Q: What is the target?

A: A Fur family transcriptional regulator from Blastopirellula, possibly just one domain. Nothing here is measured: all structures and outcomes are predictions.

Q: The target sequence is MTQQNRRPIIERILLTPARLAQLMERSKVRVTEARMDVLACLVAASRPLTHHEIAALLPQYDASTIFRGLTEFAASNIVWRIETGETDRFFEIADFRFDGESAPRHPHFYCVKCGELRCLRDVSLEQSVSILLGISDIKPTDLLVKGLCLCCRHDAP

The starting minibinder is MTKEEVIEILEELMEEDEETFDKNEDEVLEYIDKKSKEDPDYKYYKKLFRRGPRIGAKLLLRRLREEQ

This is the structural model for those sequences.
């Protein structure tokens, strides 16, 4: 079975401060210091962050200012909002192709015990749904795998 | 201070060695300031370092590694 070769979903472009400003301008989101700092937090992060985590990293801004920025970014596809079915929402800077368009979302893993959210960047959404799962009559927009992380699996009965 | 020396300091900060960063903070900021004369992105890195040195270090480290 060789059709499931690993292929990078994305050639990530470097999201420099100038590029972040361009993304906002292209989407008609006004460039402000608070919005730049919110995006900088997401670019610097190794994982998706909750609104609370972003607010903790930027205590100089009101939580409402941060939330409004995240809402605008999600509406303009600069940021992905990731729903887990729990109370907290996670936010992640979108992946972008070399032509500047946002790429399809990569899948995520959510640990139902500890709440860890992990990016599955090396896994193609398209390949996962159409090839690995054999589902060809839908257009997927997101894929979330729920289960137990390695640490929580060792603790499971 | 060379780009490679700045990278090493930033990597140590990411591993939570605050002593090295505190000792070399002025030198890192001087590097950023010199680069900012040629590259407007570095003006933002400078501002970000004042507000959140750890976030600034992560973002700058990504930039420097891409410049090879």
């Amino acid at each position: 079975m060789t059709q499931q070769n690993r292929r990078p979903i994305i050639e990530r472009i470097l999201l420099t401060p100038a590029r972040l400003a361009q993304l906002m301008e292209r989407s008609k989101v006004r460039v402000t210091e608070a919005r730049m700092d919110v995006l900088a937090c997401l670019v610097a992060a190794s994982r998706p962050l909750t609104h609370h985590e972003i607010a903790a990293l930027l205590p100089q801004y009101d939580a409402s200012t941060i939330f409004r920025g995240l809402t605008e970014f999600a509406a303009s596809n600069i940021v992905w909002r990731i729903e887990t079915g729990e109370t907290d929402r996670f936010f992640e800077i979108a992946d972008f192709r070399f032509d500047g368009e946002s790429a399809p979302r990569h899948p995520h893993f959510y640990c139902v015990k500890c709440g860890e959210l992990r990016c599955l960047r090396d896994v193609s959404l398209e390949q996962s749904v159409s090839i690995l799962l054999g589902i060809s009559d839908i257009k997927p927009t997101d894929l979330l795998v729920k289960g137990l992380c390695l640490c929580c699996r060792h603790d499971a009965p | 201070m060379t780009k490679e020396e700045v990278i090493e300091i930033l990597e140590e900060l990411m591993e939570e060695d605050e002593e090295t960063f505190d000792k070399n903070e002025d030198e890192v900021l001087e590097y950023i300031d010199k680069k900012s004369k040629e590259d407007p992105d570095y003006k933002y890195y400078k501002k970000l370092f004042r507000r959140g040195p750890r976030i600034g270090a992560k973002l700058l480290l990504r930039r420097l590694r891409e410049e090879q």

Where is the site?

A: It spans the target's helical Pro17, Ala18, Glu33, Met36, Asp37, Ala40, Cys41, Val43, Ala44 and Leu57, and loop residues Leu14, Thr16, Leu58 and Gln60. Binder helices 3 and 4 face it. Each trial swaps binder residues in the template, the best design so far.

Q: The first trial is Arg62Met with Glu66Ala, in helix 4. Arg62 touches target Val43 and hydrogen-bonds to its backbone; Glu66 touches target Leu14. Is predicted binding worse?

A: No, better, and this becomes the template. Met62 rests against Val43 without the hydrogen bond, while Ala66 only grazes Leu14. Shedding charges beside these nonpolar residues may help.

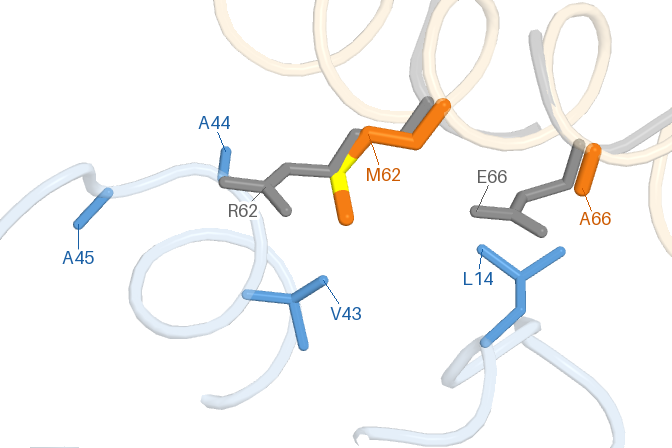
Arg62Met and Glu66Ala near Leu14 and Val43, with old side chains gray, new ones orange and target residues blue. Throughout, dashed lines are the polar contacts of just the one model drawn; the text counts only contacts that most of the models share.

Q: Next come Tyr44Trp and Arg63Gln. Tyr44, in helix 3, lies against target Pro17, Met36 and Ala40 and hydrogen-bonds to Met36 and Asp37; Arg63, in helix 4, touches target Thr16. Stronger or weaker?

A: Much weaker by prediction, with no reliable placement. Tryptophan is bulkier and lacks tyrosine's hydroxyl, but either swap could be responsible.

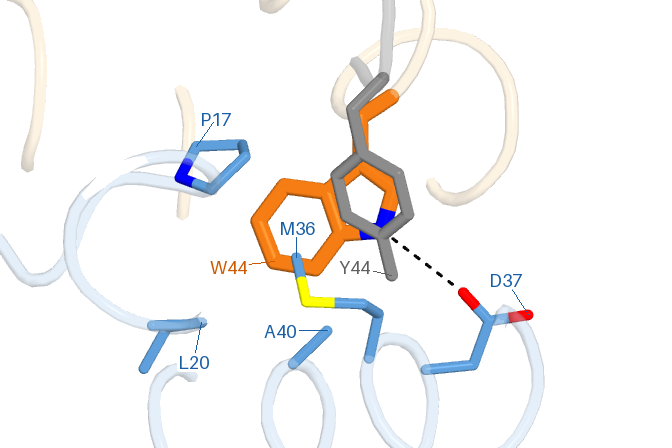
Tyr44Trp near target Pro17, Met36 and Asp37.

Q: Does binding survive Asp33Glu, Leu48Met and Ile55Val? Binder Asp33, in helix 2, has no lasting contact; Leu48, in helix 3, grazes target Asp37 and Ala40; Ile55, in helix 4, touches target Ala40 and Cys41.

A: Yes, it is predicted to improve, and all three carry forward. Val55 keeps Cys41, and the other two change little. Binder Lys47 gains a salt bridge to target Asp37, Lys58 a hydrogen bond to target Ala44's backbone, and Arg63 contact with target Leu14, though Tyr44 loses its bond to Asp37's backbone. The smaller valine may let the helices settle.

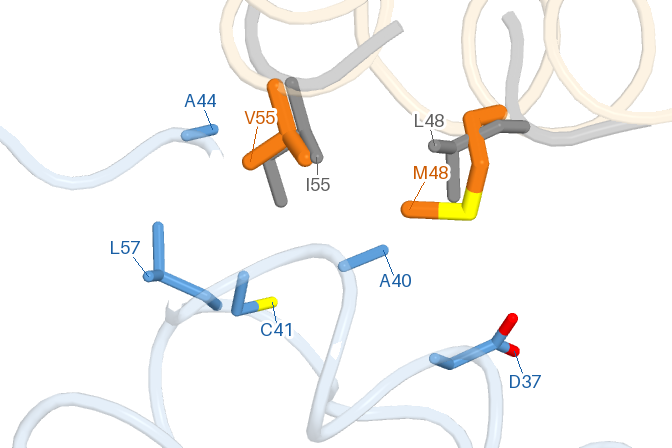
Ile55Val and Leu48Met near target Asp37, Ala40 and Cys41.

Q: Met48 skims target Asp37 and Ala40; Met62 touches target Leu14 and Val43. Do Met48Asn and Met62Gln improve or worsen binding?

A: They worsen it greatly in the model, leaving the pose uncertain. Polar amides probably cover nonpolar surface less well.

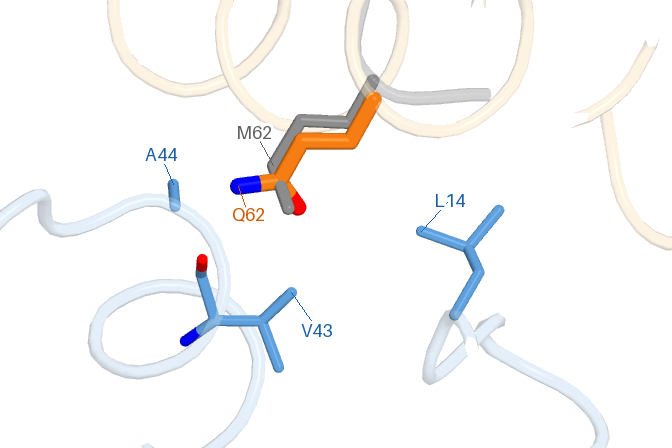
Met62Gln overlaid on the earlier pose, near target Leu14 and Val43.

Q: In helix 3, Tyr45 touches target Pro17, and Arg51 forms salt bridges with target Glu33 and Asp37. How would you classify Tyr45Val with Arg51Phe?

A: As strongly affinity-reducing, by prediction. No dependable pose emerges. Valine may not reach Pro17, and phenylalanine offers the acids no polar partner.

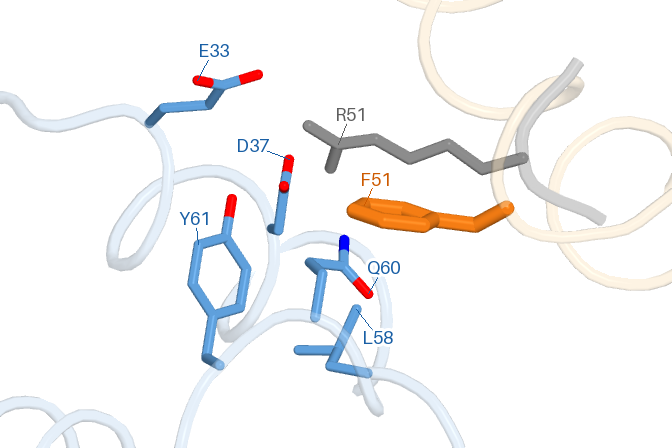
Arg51Phe overlaid on the earlier pose, near target Glu33 and Asp37.

Q: Does binding rise after Glu18Pro, Arg63Gln and Arg65Gln? Of these, only Arg63 has steady contacts, with target Leu14 and Thr16.

A: No, computed binding falls sharply. Gln63 keeps only Leu14, and binder Lys58 loses its hydrogen bond. Proline might also disturb helix 2.

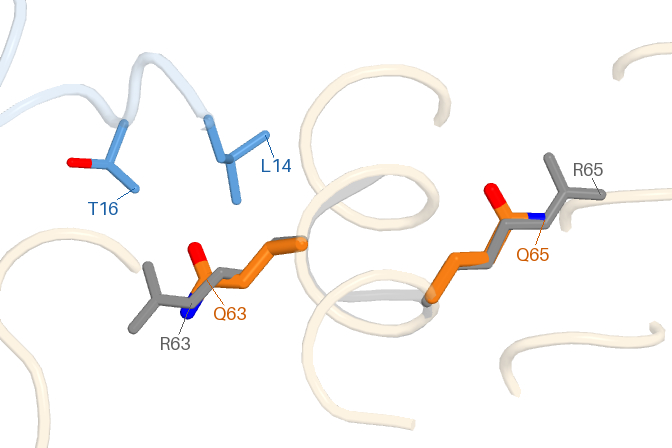
Arg63Gln and Arg65Gln near target Leu14 and Thr16.

Q: Now Lys47Leu, Arg51Gln and Lys58Phe. Lys47, in helix 3, and Arg51 both pair with target Glu33 and Asp37; Lys58, in helix 4, touches and hydrogen-bonds to target Ala44. Is this variant worse?

A: Yes, far worse in the prediction, with no trustworthy pose. Removing both positive charges facing the acids may be costly, as may losing Lys58's bond.

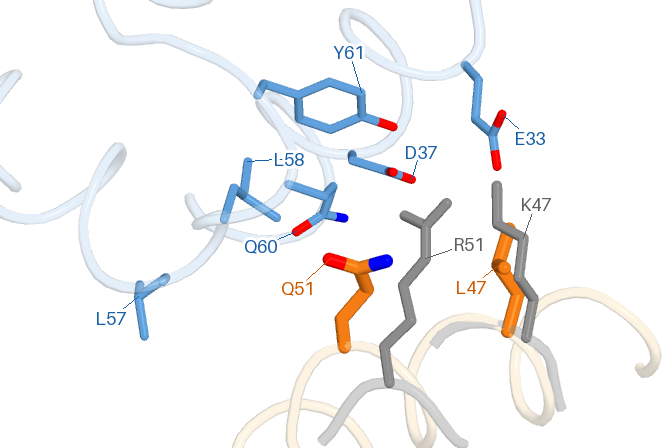
Arg51Gln and Lys47Leu overlaid on the earlier pose, near target Glu33 and Asp37.

Q: What about Tyr44Asn, Lys58Val and Ala66Leu? Tyr44 spans target Pro17, Met36, Asp37 and Ala40, Lys58 holds target Ala44, and Ala66 brushes target Leu14. Stronger or weaker?

A: Predicted to be much weaker, and its position is unresolved. Asparagine probably cannot fill the ring's space, and valine's side chain cannot hydrogen-bond.

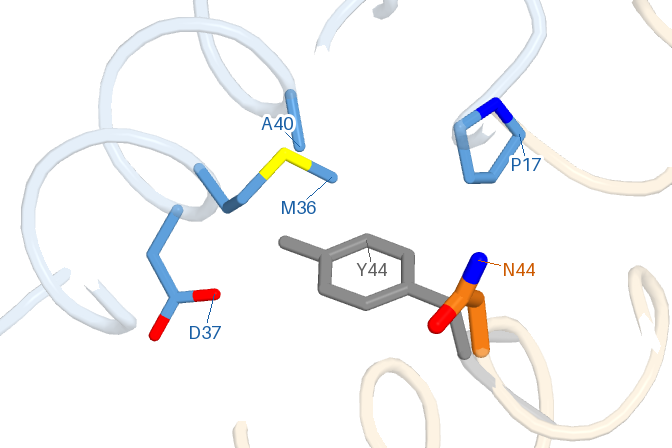
Tyr44Asn overlaid on the earlier pose, near target Pro17, Met36 and Asp37.

Q: Asp41, in helix 3, touches target Pro17 and hydrogen-bonds to target Ala18's backbone. Leu59, in helix 4, contacts target Ala40, Val43 and Ala44. Does binding survive Asp41Met with Leu59Tyr?

A: No, modelled binding weakens greatly, without a clear pose. Methionine likely forfeits the hydrogen bond, and tyrosine may crowd the target helix.

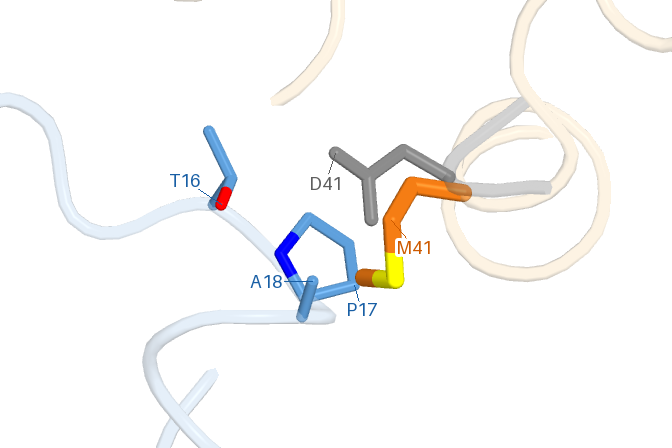
Asp41Met overlaid on the earlier pose, near target Pro17 and Ala18.

Q: Do Ile32Ala, Arg63Gln and Ala66Glu improve or worsen binding? Ile32, in helix 2, has no steady target contact; Arg63 touches target Leu14 and Thr16; Ala66 grazes Leu14.

A: They are expected to worsen it considerably. Gln63 and Glu66 both touch Leu14, but Thr16 is lost. Arg63Gln recurs in poor variants, though never alone, and Ile32Ala might loosen the binder's fold.

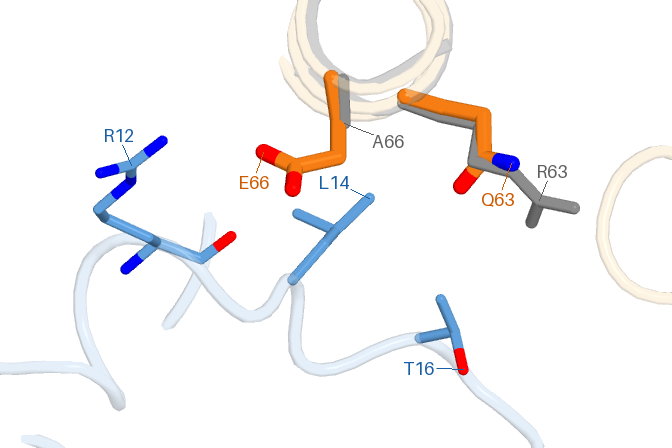
Arg63Gln and Ala66Glu near target Leu14 and Thr16.

Q: How would you classify Arg51Lys, Val55His and Met62Gln? Arg51 pairs with target Glu33 and Asp37, Val55 touches target Cys41, and Met62 covers target Leu14 and Val43.

A: Strongly affinity-reducing, as computed. Lys51 pairs only with Asp37, His55 merely brushes target Leu57, and Gln62 trades its packing for a hydrogen bond to Val43's backbone. Binder Lys58 also loses its bond. Lost nonpolar contact plausibly matters.

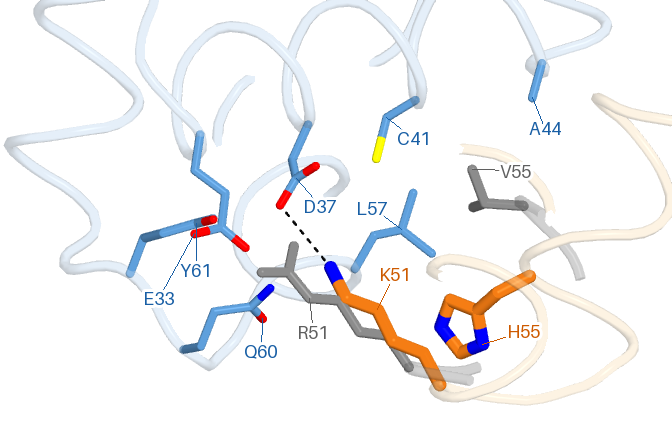
Arg51Lys and Val55His near target Asp37, Cys41 and Leu57.

Q: Tyr44, Lys47 and Met48 all meet target Asp37, by hydrogen bond, salt bridge and light contact respectively. Does binding rise after Tyr44His, Lys47Gln and Met48Val?

A: No, it is predicted to fall steeply, with no convincing pose. The shorter or uncharged replacements may leave Asp37 poorly partnered.

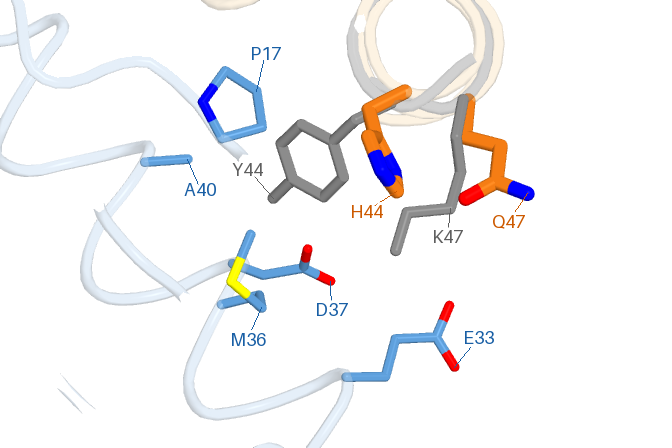
Tyr44His and Lys47Gln overlaid on the earlier pose, near target Met36 and Asp37.

Q: Next are Tyr45Arg, Arg51Leu and Val55Ala, whose old residues meet target Pro17, the Glu33 and Asp37 pair, and Cys41 respectively. Is this variant worse?

A: Yes, much worse in the model, which cannot place it reliably. Leucine cannot hydrogen-bond to the acids, and the other swaps may thin the nonpolar packing.

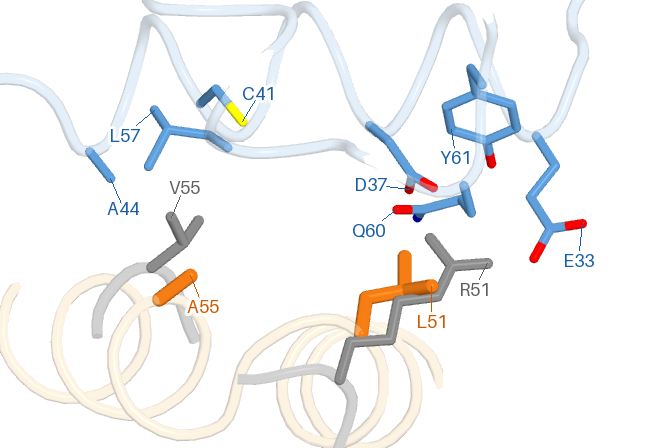
Arg51Leu and Val55Ala overlaid on the earlier pose, near target Asp37 and Cys41.

Q: Consider Glu16Gly, Arg51Gln and Gly52Ser. Glu16 and Gly52 sit in loops without steady target contacts; Arg51 pairs with target Glu33 and Asp37. Stronger or weaker?

A: Stronger by prediction, making this the template. Gln51 hydrogen-bonds to target Asp37 and Gln60, Ser52 to target Leu57's backbone, and Gly16 makes no steady contact. Binder Met48 now leans on Asp37, while Leu59 loses target Ala40 and Arg63 loses target Thr16. The new bonds may outweigh the lost salt bridges. Unlike in the earlier Arg51Gln variant, Lys47 and Lys58 remain, which may matter.

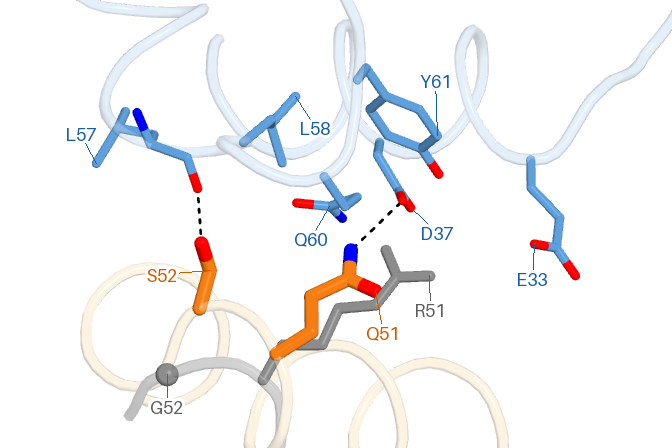
Arg51Gln and Gly52Ser near target Asp37, Leu57 and Gln60.

Q: Does binding survive Asp41Trp, Met48Arg and Lys58Ile? Asp41 holds target Pro17 and Ala18, Met48 touches target Asp37, and Lys58 bonds to target Ala44.

A: No, predicted binding weakens greatly, and the pose changes. Trp41 has no steady contact, Arg48 pairs with target Glu33 and Asp37, and Ile58 touches target Ala40 and Cys41. These contacts apparently cannot replace the original backbone hydrogen bonds.

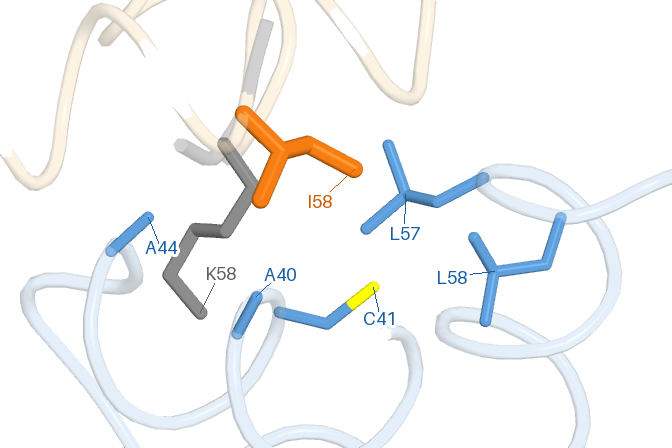
Lys58Ile near target Ala40 and Cys41, with the old binder overlaid on the new pose.

Q: Asp41 and Tyr45 both touch target Pro17, and Met62 covers target Leu14 and Val43. Do Asp41Asn, Tyr45Lys and Met62Tyr improve or worsen binding?

A: The prediction is far worse, with no credible placement. Asparagine may accept Ala18's hydrogen bond less well, lysine offers Pro17 no ring, and tyrosine may be too bulky.

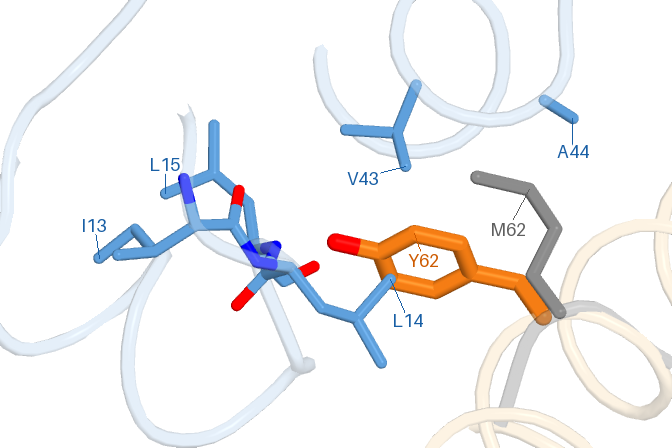
Met62Tyr overlaid on the earlier pose, near target Leu14 and Val43.

Q: How would you classify Asp41His, Met48Phe and Gln51Lys? Asp41 meets target Pro17 and Ala18, Met48 touches target Asp37, and Gln51 bonds to Asp37 and target Gln60.

A: As strongly affinity-reducing in the model, with a different pose. His41 moves to target Leu14, Leu15 and Val43, Phe48 to target Ala40 and Cys41, and Lys51 pairs with Asp37. The larger rings may not fit the original arrangement.

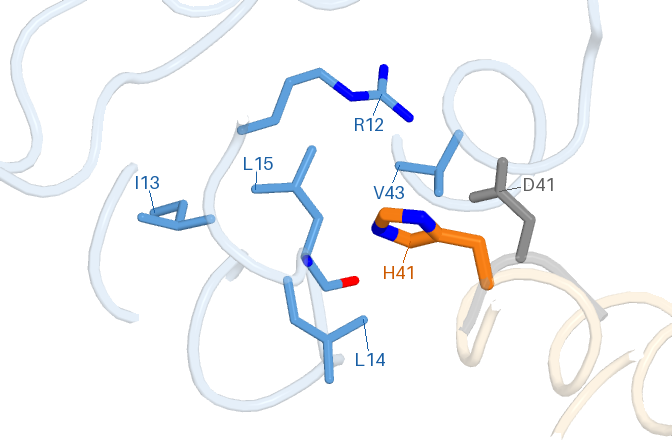
Asp41His near target Leu14, Leu15 and Val43, with the old binder overlaid on the new pose.

Q: Which design is best overall?

A: The one carrying Glu16Gly, Asp33Glu, Leu48Met, Arg51Gln, Gly52Ser, Ile55Val, Arg62Met and Glu66Ala. It is predicted to bind far better than the start, with a confidently modelled interface.

Its sequence is MTKEEVIEILEELMEGDEETFDKNEDEVLEYIEKKSKEDPDYKYYKKMFRQSPRVGAKLLLMRLRAEQ

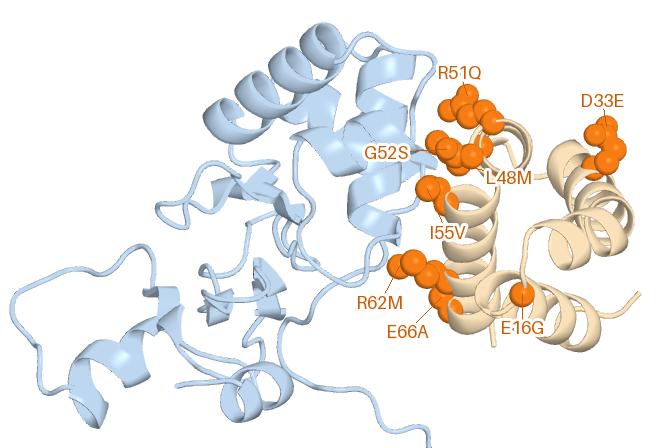
The final complex, with the target pale blue, the binder pale orange and changed side chains as orange spheres.

Q: What does this target want from a binder?

A: No swap is tested alone, so individual roles are inferred. The predictions favor binder Asp41 bonding to target Ala18's backbone, and tyrosines at 44 and 45 against target Pro17, with Tyr44 also bonding to Met36 and Asp37. Around target Asp37 they favor Lys47, flexible Met48 and polar Gln51, with Ser52 reaching target Leu57's backbone.

In helix 4, they favor moderately sized nonpolar Val55, Leu59 and Met62 over the target's Cys41, Val43 and Leu14, with Lys58 bonding to target Ala44's backbone. They argue against replacing Asp41 or either tyrosine, nonpolar residues at 51, glutamine at 62 or 63, and new rings at 48, 55, 58, 59 or 62.